# Mutating a minibinder against a head decoration protein

The target was a head decoration protein from a Phycisphaerae bacterium, or possibly one domain of it: MASYTFTSGSVLQSGATQGALAGEAINAGEFVYLDPSDGKARKAECDATVDKAKVAGIAVNSAVAGQPISYVASGEVTVNAAFLSVGLLLVLSPTAGKCMDVGDLVNTQYVTVIGWSTAADKLKVNLAHSGIQRNPAP

The starting design was a 69-residue minibinder: SKSRKERIALFRRFLRRAAADPEKDPELAFLARIMLPLLNKGAFTDAYTLYYMRNFSRLYPEEFARFFQ

Modelled complex:
Amino acid sequence: MASYTFTSGSVLQSGATQGALAGEAINAGEFVYLDPSDGKARKAECDATVDKAKVAGIAVNSAVAGQPISYVASGEVTVNAAFLSVGLLLVLSPTAGKCMDVGDLVNTQYVTVIGWSTAADKLKVNLAHSGIQRNPAP
Amino acid sequence: SKSRKERIALFRRFLRRAAADPEKDPELAFLARIMLPLLNKGAFTDAYTLYYMRNFSRLYPEEFARFFQ
């Protein structure tokens, strides 16, 4: 099971960023959710709670707790990734702030679509939240 | 044995049926509704379409088996 790690990237073609205070350390290129307890952005992951799987976007700057973070919820993002192919369908991974190939889903994980690769270094962000946890039974 | 083209057409048909019946498997229906438009636009190579066909047969074995009855 492999998660994609992005280095700091530019979201130059995005229409608008959205903002929140960071509730923890977040690096640019990580996927975040908005924590309903305090409205702060934290790293999303698919294997904890349904709230942590509700991806709000990809961070465009790094922040520590209490600092502002900006994120993009749609549009094409240049990321420092070695996507294996164009057209990879990407979902939220169990590694905090990371995405993975849809084929790497296992039981107990929530299914949240991030988008798909459009080049080796480009991700089309198209968020879709199912709210569905993969069945732990066979 | 079926050609690549025929296997891809079967997978597309599988996804269409899954998308139309969310009561049977809502997770599969959710993914099928996202994947079908991408497949129709040619977002995947044939090789990656077949890769996803294999992955879906592992992820949704009962629905995949039902389709090929």
């Amino acid at each position: 099971m492999a998660s994609y790690t992005f280095t700091s990237g530019s979201v130059l073609q995005s229409g608008a960023t959205q903002g929140a205070l960071a509730g923890e350390a977040i690096n640019a290129g990580e996927f975040v959710y908005l924590d309903p307890s305090d409205g702060k952005a934290r790293k999303a992951e698919c294997d904890a709670t349904v709230d942590k799987a509700k991806v709000a976007g990809i961070a465009v700057n790094s922040a520590v707790a209490g600092q502002p973070i900006s994120y993009v919820a749609s549009g094409e993002v240049t990321v420092n990734a070695a996507f294996l192919s164009v057209g990879l369908l990407l979902v939220l991974s169990p590694t905090a702030g990371k995405c993975m190939d849809v084929g790497d889903l296992v039981n107990t994980q929530y299914v949240t679509v991030i988008g798909w690769s459009t080049a080796a270094d480009k991700l089309k962000v198209n968020l879709a939240h199912s709210g569905i946890q993969r069945n732990p039974a066979p | 044995s079926k050609s690549r083209k025929e296997r891809i057409a079967l997978f597309r048909r599988f996804l269409r049926r899954a998308a139309a019946d969310p009561e049977k498997d809502p997770e599969l229906a959710f993914l099928a509704r996202i994947m079908l438009p991408l497949l129709n636009k040619g977002a995947f190579t044939d090789a990656y379409t077949l890769y996803y066909m294999r992955n879906f047969s592992r992820l949704y074995p009962e629905e995949f088996a039902r389709f090929f009855q």

The target site combined strand residues (G87, L88, L89, D101, V113, W116), a helical turn at V102 and G103, and loops bearing S85, L105, V111 and the stretch from A128 to R134. The binder met this partly hydrophobic surface with its second and third helices and the loop between them.

All structures and effects here were computed, and none was confirmed by experiment. Each round mutated the reference, the best design up to that point, and was judged against it.

## Round 1: Y48E

Y48, on the binder's third helix, lay against target S85 and L88. Glutamate there was strongly disfavored by the calculation. It touched only G87, while binder Y52 gained contacts with G87 and L88. A charged side chain was probably a poor substitute for a ring beside a leucine.

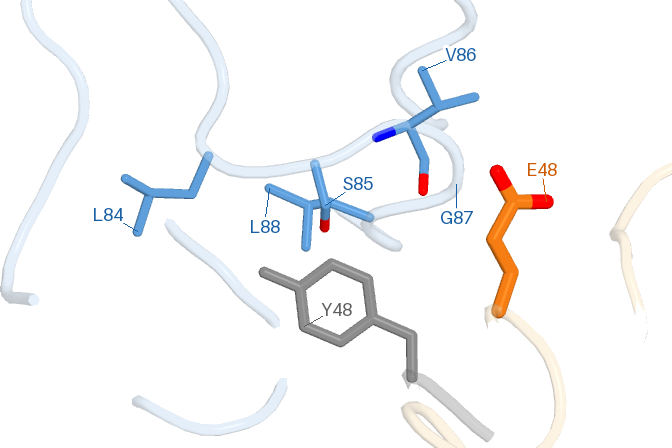
Y48E near target S85, G87 and L88, with the old side chain gray, the new one orange and target residues blue. In every panel, a dashed line is a polar contact in that particular model; the text follows the consensus of the predictions, so the two can differ.

## Round 2: F30I

F30, on the second helix, nestled among target V111, V113, A128, H129 and S130. The isoleucine variant was a far poorer predicted binder. It could not be placed reliably on the target, perhaps because a short, branched side chain could not cover the same patch.

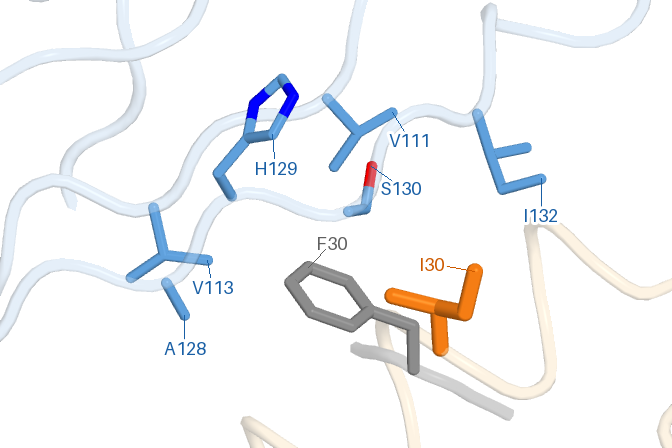
F30I with target V111, V113 and A128 to S130.

## Round 3: F30A

Alanine removed the same ring from between the target's valines and its A128 to S130 loop. The predicted effect was strongly negative. The binding mode was again uncertain, consistent with the ring acting as an anchor.

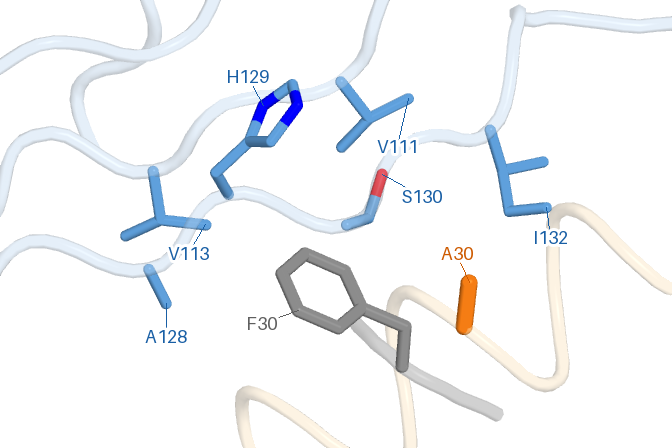
F30A beside target V111, V113 and H129.

## Round 4: T49A

T49, on the third helix, had no persistent contact with the target. Alanine was predicted to be beneficial, and T49A entered the reference. A49 made no lasting contact either, but binder M35 now reached target L89. The gain was presumably indirect, through alanine's greater helix propensity or a small repacking.

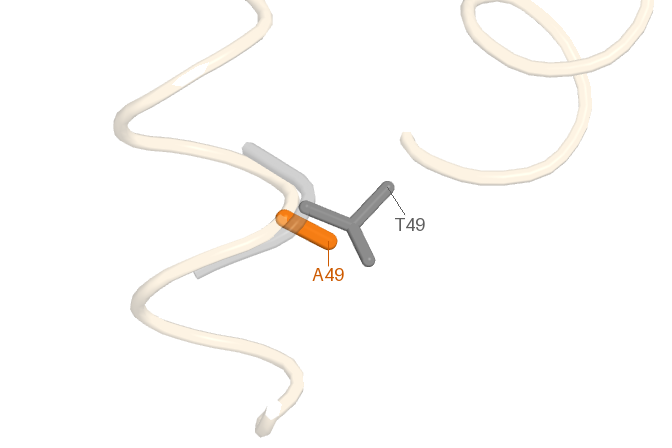
T49A, with no target residue near enough to draw.

## Round 5: Y48E

Glutamate again replaced the tyrosine lying against target S85 and L88, now alongside A49. This variant was expected to be a much weaker binder. E48 only grazed V86 and G87, and binder Y52 left D101 to hydrogen-bond with the G87 backbone. The ring seemed to matter in both backgrounds.

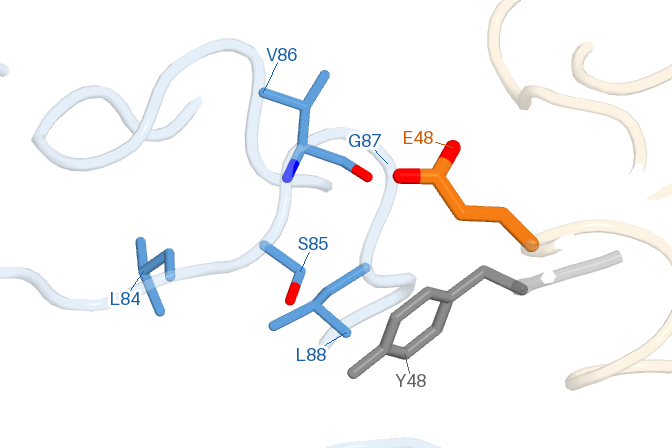
Y48E in the T49A background, near target S85 to L88.

## Round 6: M35I

M35, on the second helix, rested against target L89. Isoleucine was predicted to be strongly deleterious. It still touched L89, but binder Y52 moved from D101 to G87, and Y48 gained a hydrogen bond to S85. Branching near the backbone may have upset a fit that flexible methionine allowed.

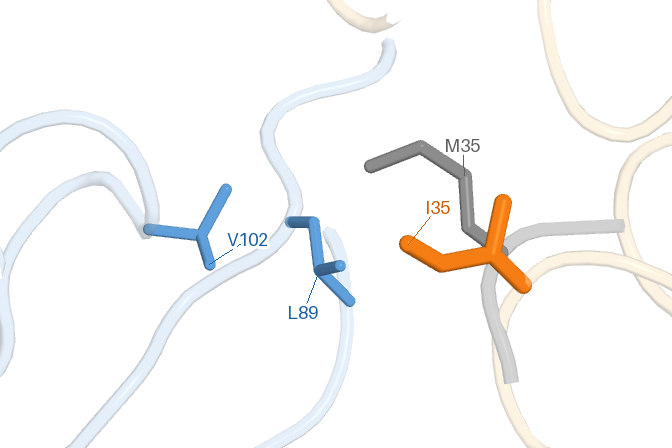
M35I with target L89 and V102.

## Round 7: Y52H

Y52, on the third helix, hydrogen-bonded to target D101 and the L89 backbone, and leaned on V102. The histidine variant was a far better predicted binder and became the reference, retaining T49A.

H52 instead hydrogen-bonded to the G87 backbone and lay against L88. Binder Y48 gave up L88 and gained a hydrogen bond to S85, while L59 lost its packing against R134. The smaller polar ring may have fitted this strand more comfortably. The new hydrogen bonds alone were not a sufficient explanation, since similar ones had appeared with M35I.

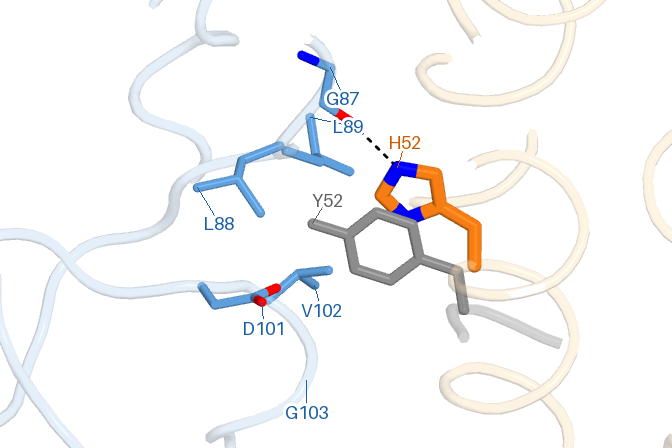
Y52H among target G87, L88, L89, D101 and V102.

## Round 8: E27V

E27, on the second helix, lay along target V111 and I132 and formed a salt bridge with R134. Valine was heavily disfavored by the calculation. It touched the same residues but could not pair with the arginine. New contacts elsewhere, including binder P26 against I132, apparently could not make up for the lost charge.

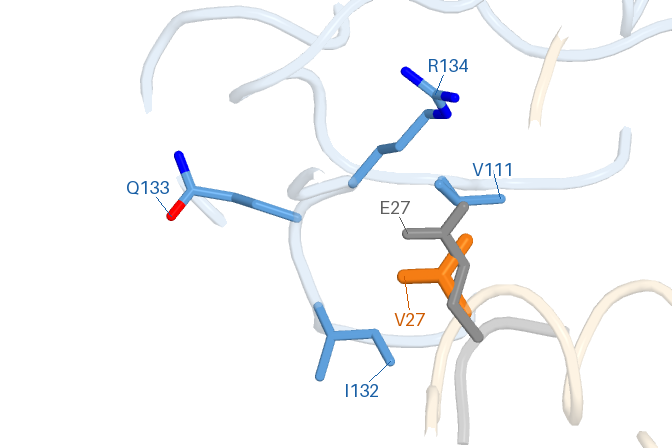
E27V with target V111, I132 and R134.

## Round 9: E27R

Arginine reversed the charge of the glutamate paired with target R134. The result was expected to be a much weaker binder. No dependable arrangement of the complex emerged, plausibly because two positive side chains would have faced each other.

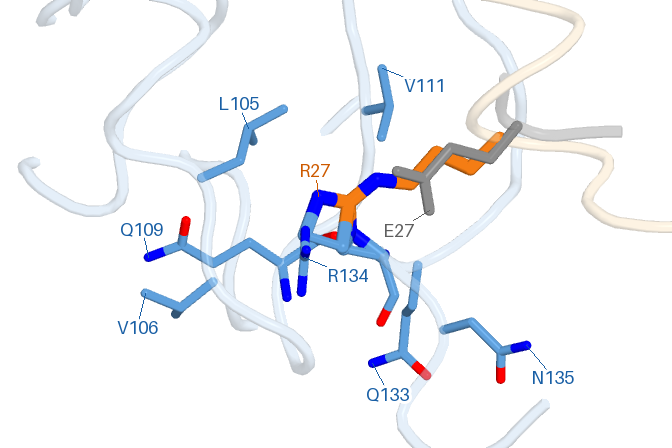
E27R near target L105, V111 and R134.

## Round 10: R58K

R58, on the third helix, hydrogen-bonded to the backbone of target G103. Lysine was predicted to be neutral, and the reference was kept. K58 had no stable contact, and binder L59 slipped off L105, suggesting that the arginine's hydrogen bond contributed little.

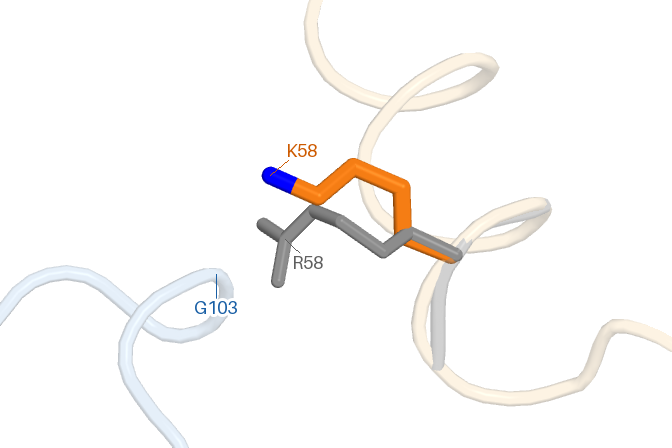
R58K beside target G103.

## Round 11: F30L

Leucine replaced the ring spanning target V111, V113 and A128 to S130. The predicted effect was negative. L30 kept V113 and reached I132 but lost the rest, and binder L31 came off V111. Leucine cost less than isoleucine or alanine, probably because it better approximated phenylalanine's shape.

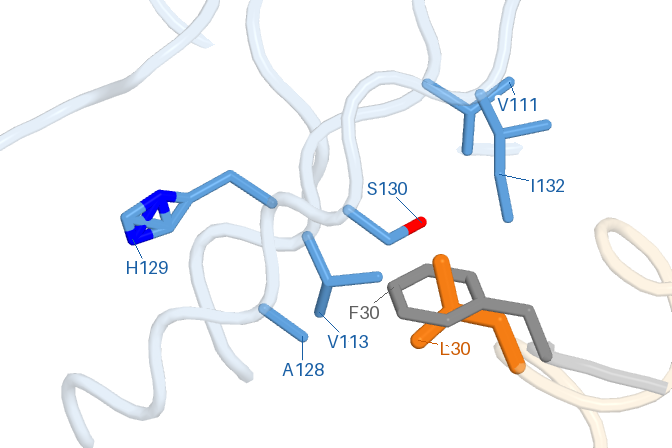
F30L with target V111, V113, H129 and I132.

## Round 12: E27D

Aspartate shortened the acid that lay along target V111 and I132 and paired with R134. The variant was a poorer predicted binder. D27 touched only R134, without a salt bridge, and binder F30 lost V113. Charge seemed insufficient without glutamate's reach.

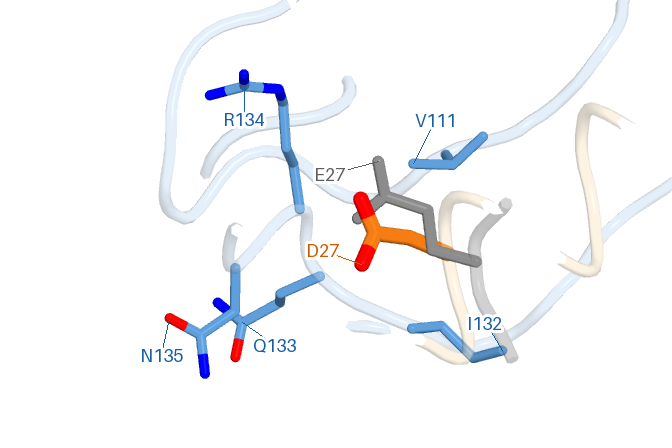
D27 in place of E27, near target V111, I132 and R134.

## Round 13: E27Q

Glutamine kept the length of the residue paired with target R134 but removed its charge. It was predicted to be strongly deleterious. Q27 touched R134 and hydrogen-bonded to the Q133 backbone, but lost the salt bridge, V111 and I132. Taken with aspartate's milder penalty, this suggested that charge mattered most and length next.

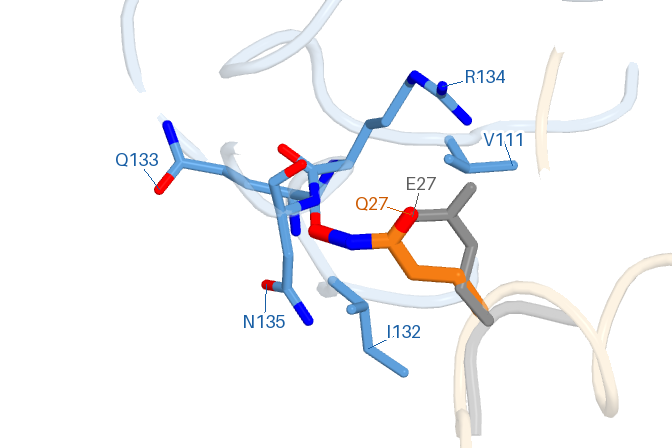
E27Q beside target I132, Q133 and R134.

## Round 14: F30S

Serine put a small polar group where phenylalanine had covered target V111, V113 and the neighboring loop. The calculation strongly disfavored it. The binder's placement was uncertain, as might follow from leaving those valines uncovered.

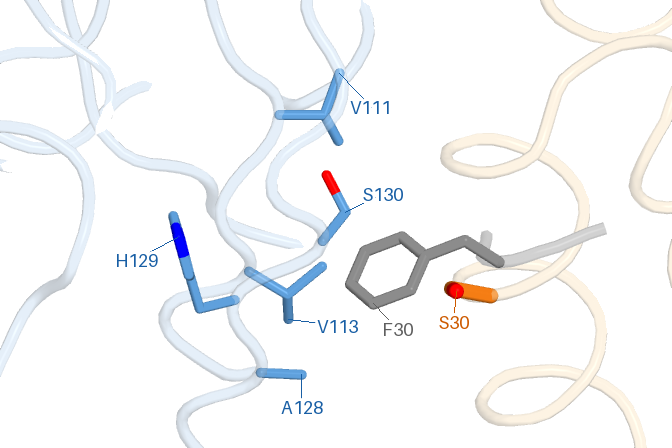
F30S, superposed on the earlier design's pose, with target V111, V113 and A128 to S130.

## Round 15: F30R

Arginine offered a long, charged replacement for the ring against target V111 and V113. The predicted effect was large and negative. Again there was no trustworthy model of the complex, so bulk without hydrophobic character appeared inadequate.

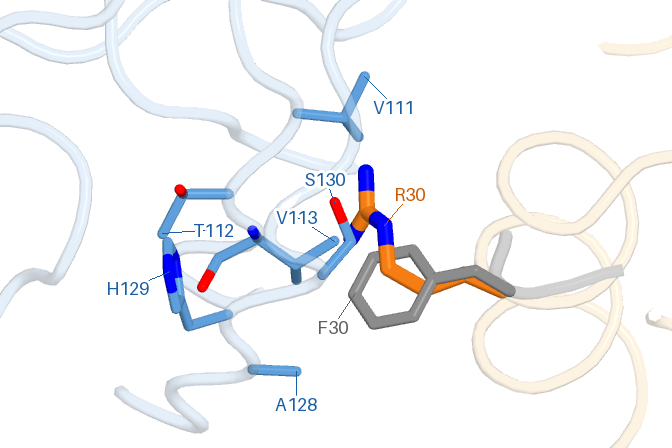
F30R, overlaid on the earlier design's pose, with target V111, V113 and H129.

## Round 16: R58N

Asparagine shortened and neutralized the side chain that reached the target's G103 backbone. Predicted binding was essentially unchanged, and R58 stayed. N58 held no lasting contact, while binder L59 picked up V102. As with lysine, the hydrogen bond looked dispensable.

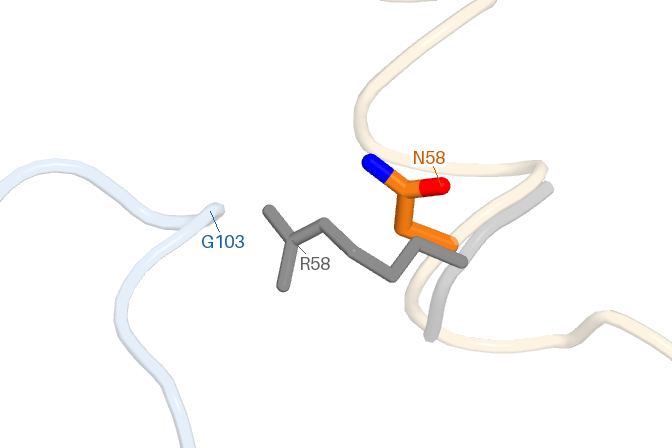
R58N near target G103.

## Round 17: Y51R

Y51, on the third helix, rested against target D101 and hydrogen-bonded to it. Arginine was predicted to be neutral and was not carried forward. R51 formed a salt bridge with D101, and binder H52 gained contact with L89. One way of engaging the aspartate had apparently been traded for another of similar value.

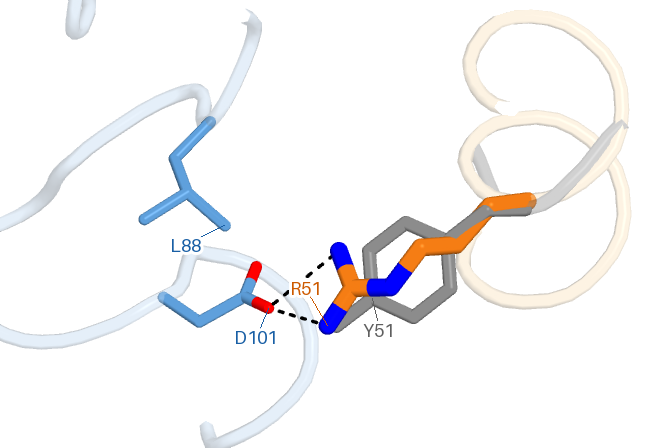
Y51R with target L88 and D101.

## Round 18: N55L

N55, on the third helix, sat against target G103. The leucine variant was a far poorer predicted binder. L55 still touched G103, and binder H52 gained a hydrogen bond to the L89 backbone, but M35 lost L89 and L59 lost L105. A bulkier, nonpolar group against the exposed glycine backbone may have shifted the binder.

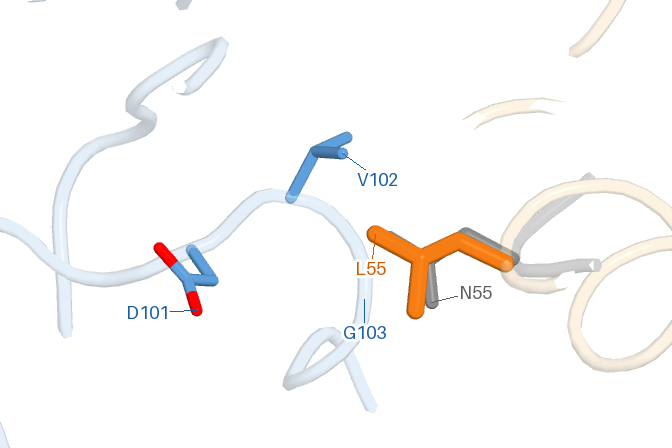
N55L beside target D101, V102 and G103.

## Round 19: M35Y

Tyrosine replaced the methionine resting on target L89. It was disfavored by the calculation. Y35 still touched L89, so the contacts did not explain the loss. Like isoleucine, it may have been less adaptable than methionine.

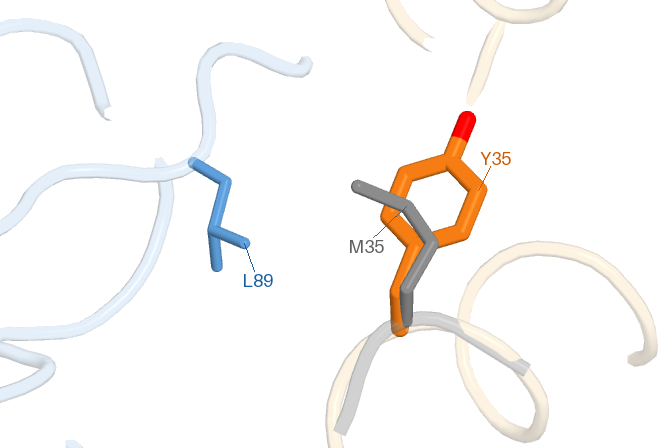
M35Y with target L89.

## The resulting design

The best design was T49A + Y52H. It was expected to be a much stronger binder than the starting design, and its interface was modelled with confidence.

Its sequence was: SKSRKERIALFRRFLRRAAADPEKDPELAFLARIMLPLLNKGAFTDAYALYHMRNFSRLYPEEFARFFQ

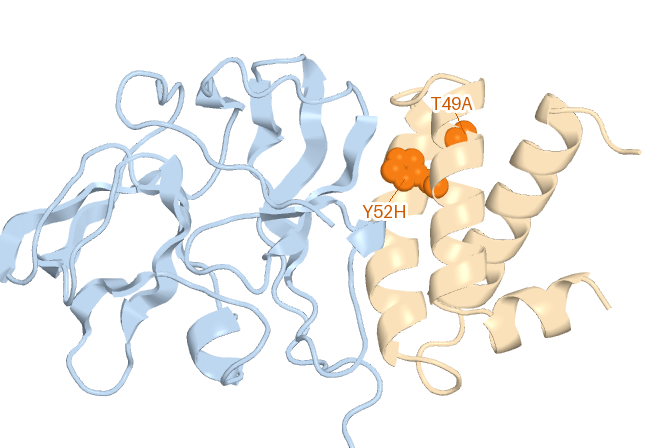
The final complex, with the target pale blue, the binder pale orange and the side chains of T49A + Y52H as orange spheres.

## What this target wants from a binder

On the binder's second helix, the predictions favored phenylalanine at 30, covering target V111, V113 and A128 to S130, and glutamate at 27, with the charge and reach to pair with R134. Flexible methionine at 35 suited L89 better than a branched or aromatic residue. Binder L31, I34, L38, F44 and L59 supplied further hydrophobic contacts but were never varied.

On the third helix, the predictions favored histidine at 52 beside target G87 and L88, tyrosine at 48 near S85, small polar asparagine at 55 over G103, and alanine at the noncontacting position 49. Position 51 accepted tyrosine or arginine opposite D101, and 58 tolerated lysine or asparagine.

The calculations argued against losing the ring at 30, shortening, neutralizing or reversing the acid at 27, and placing glutamate at 48 or leucine at 55.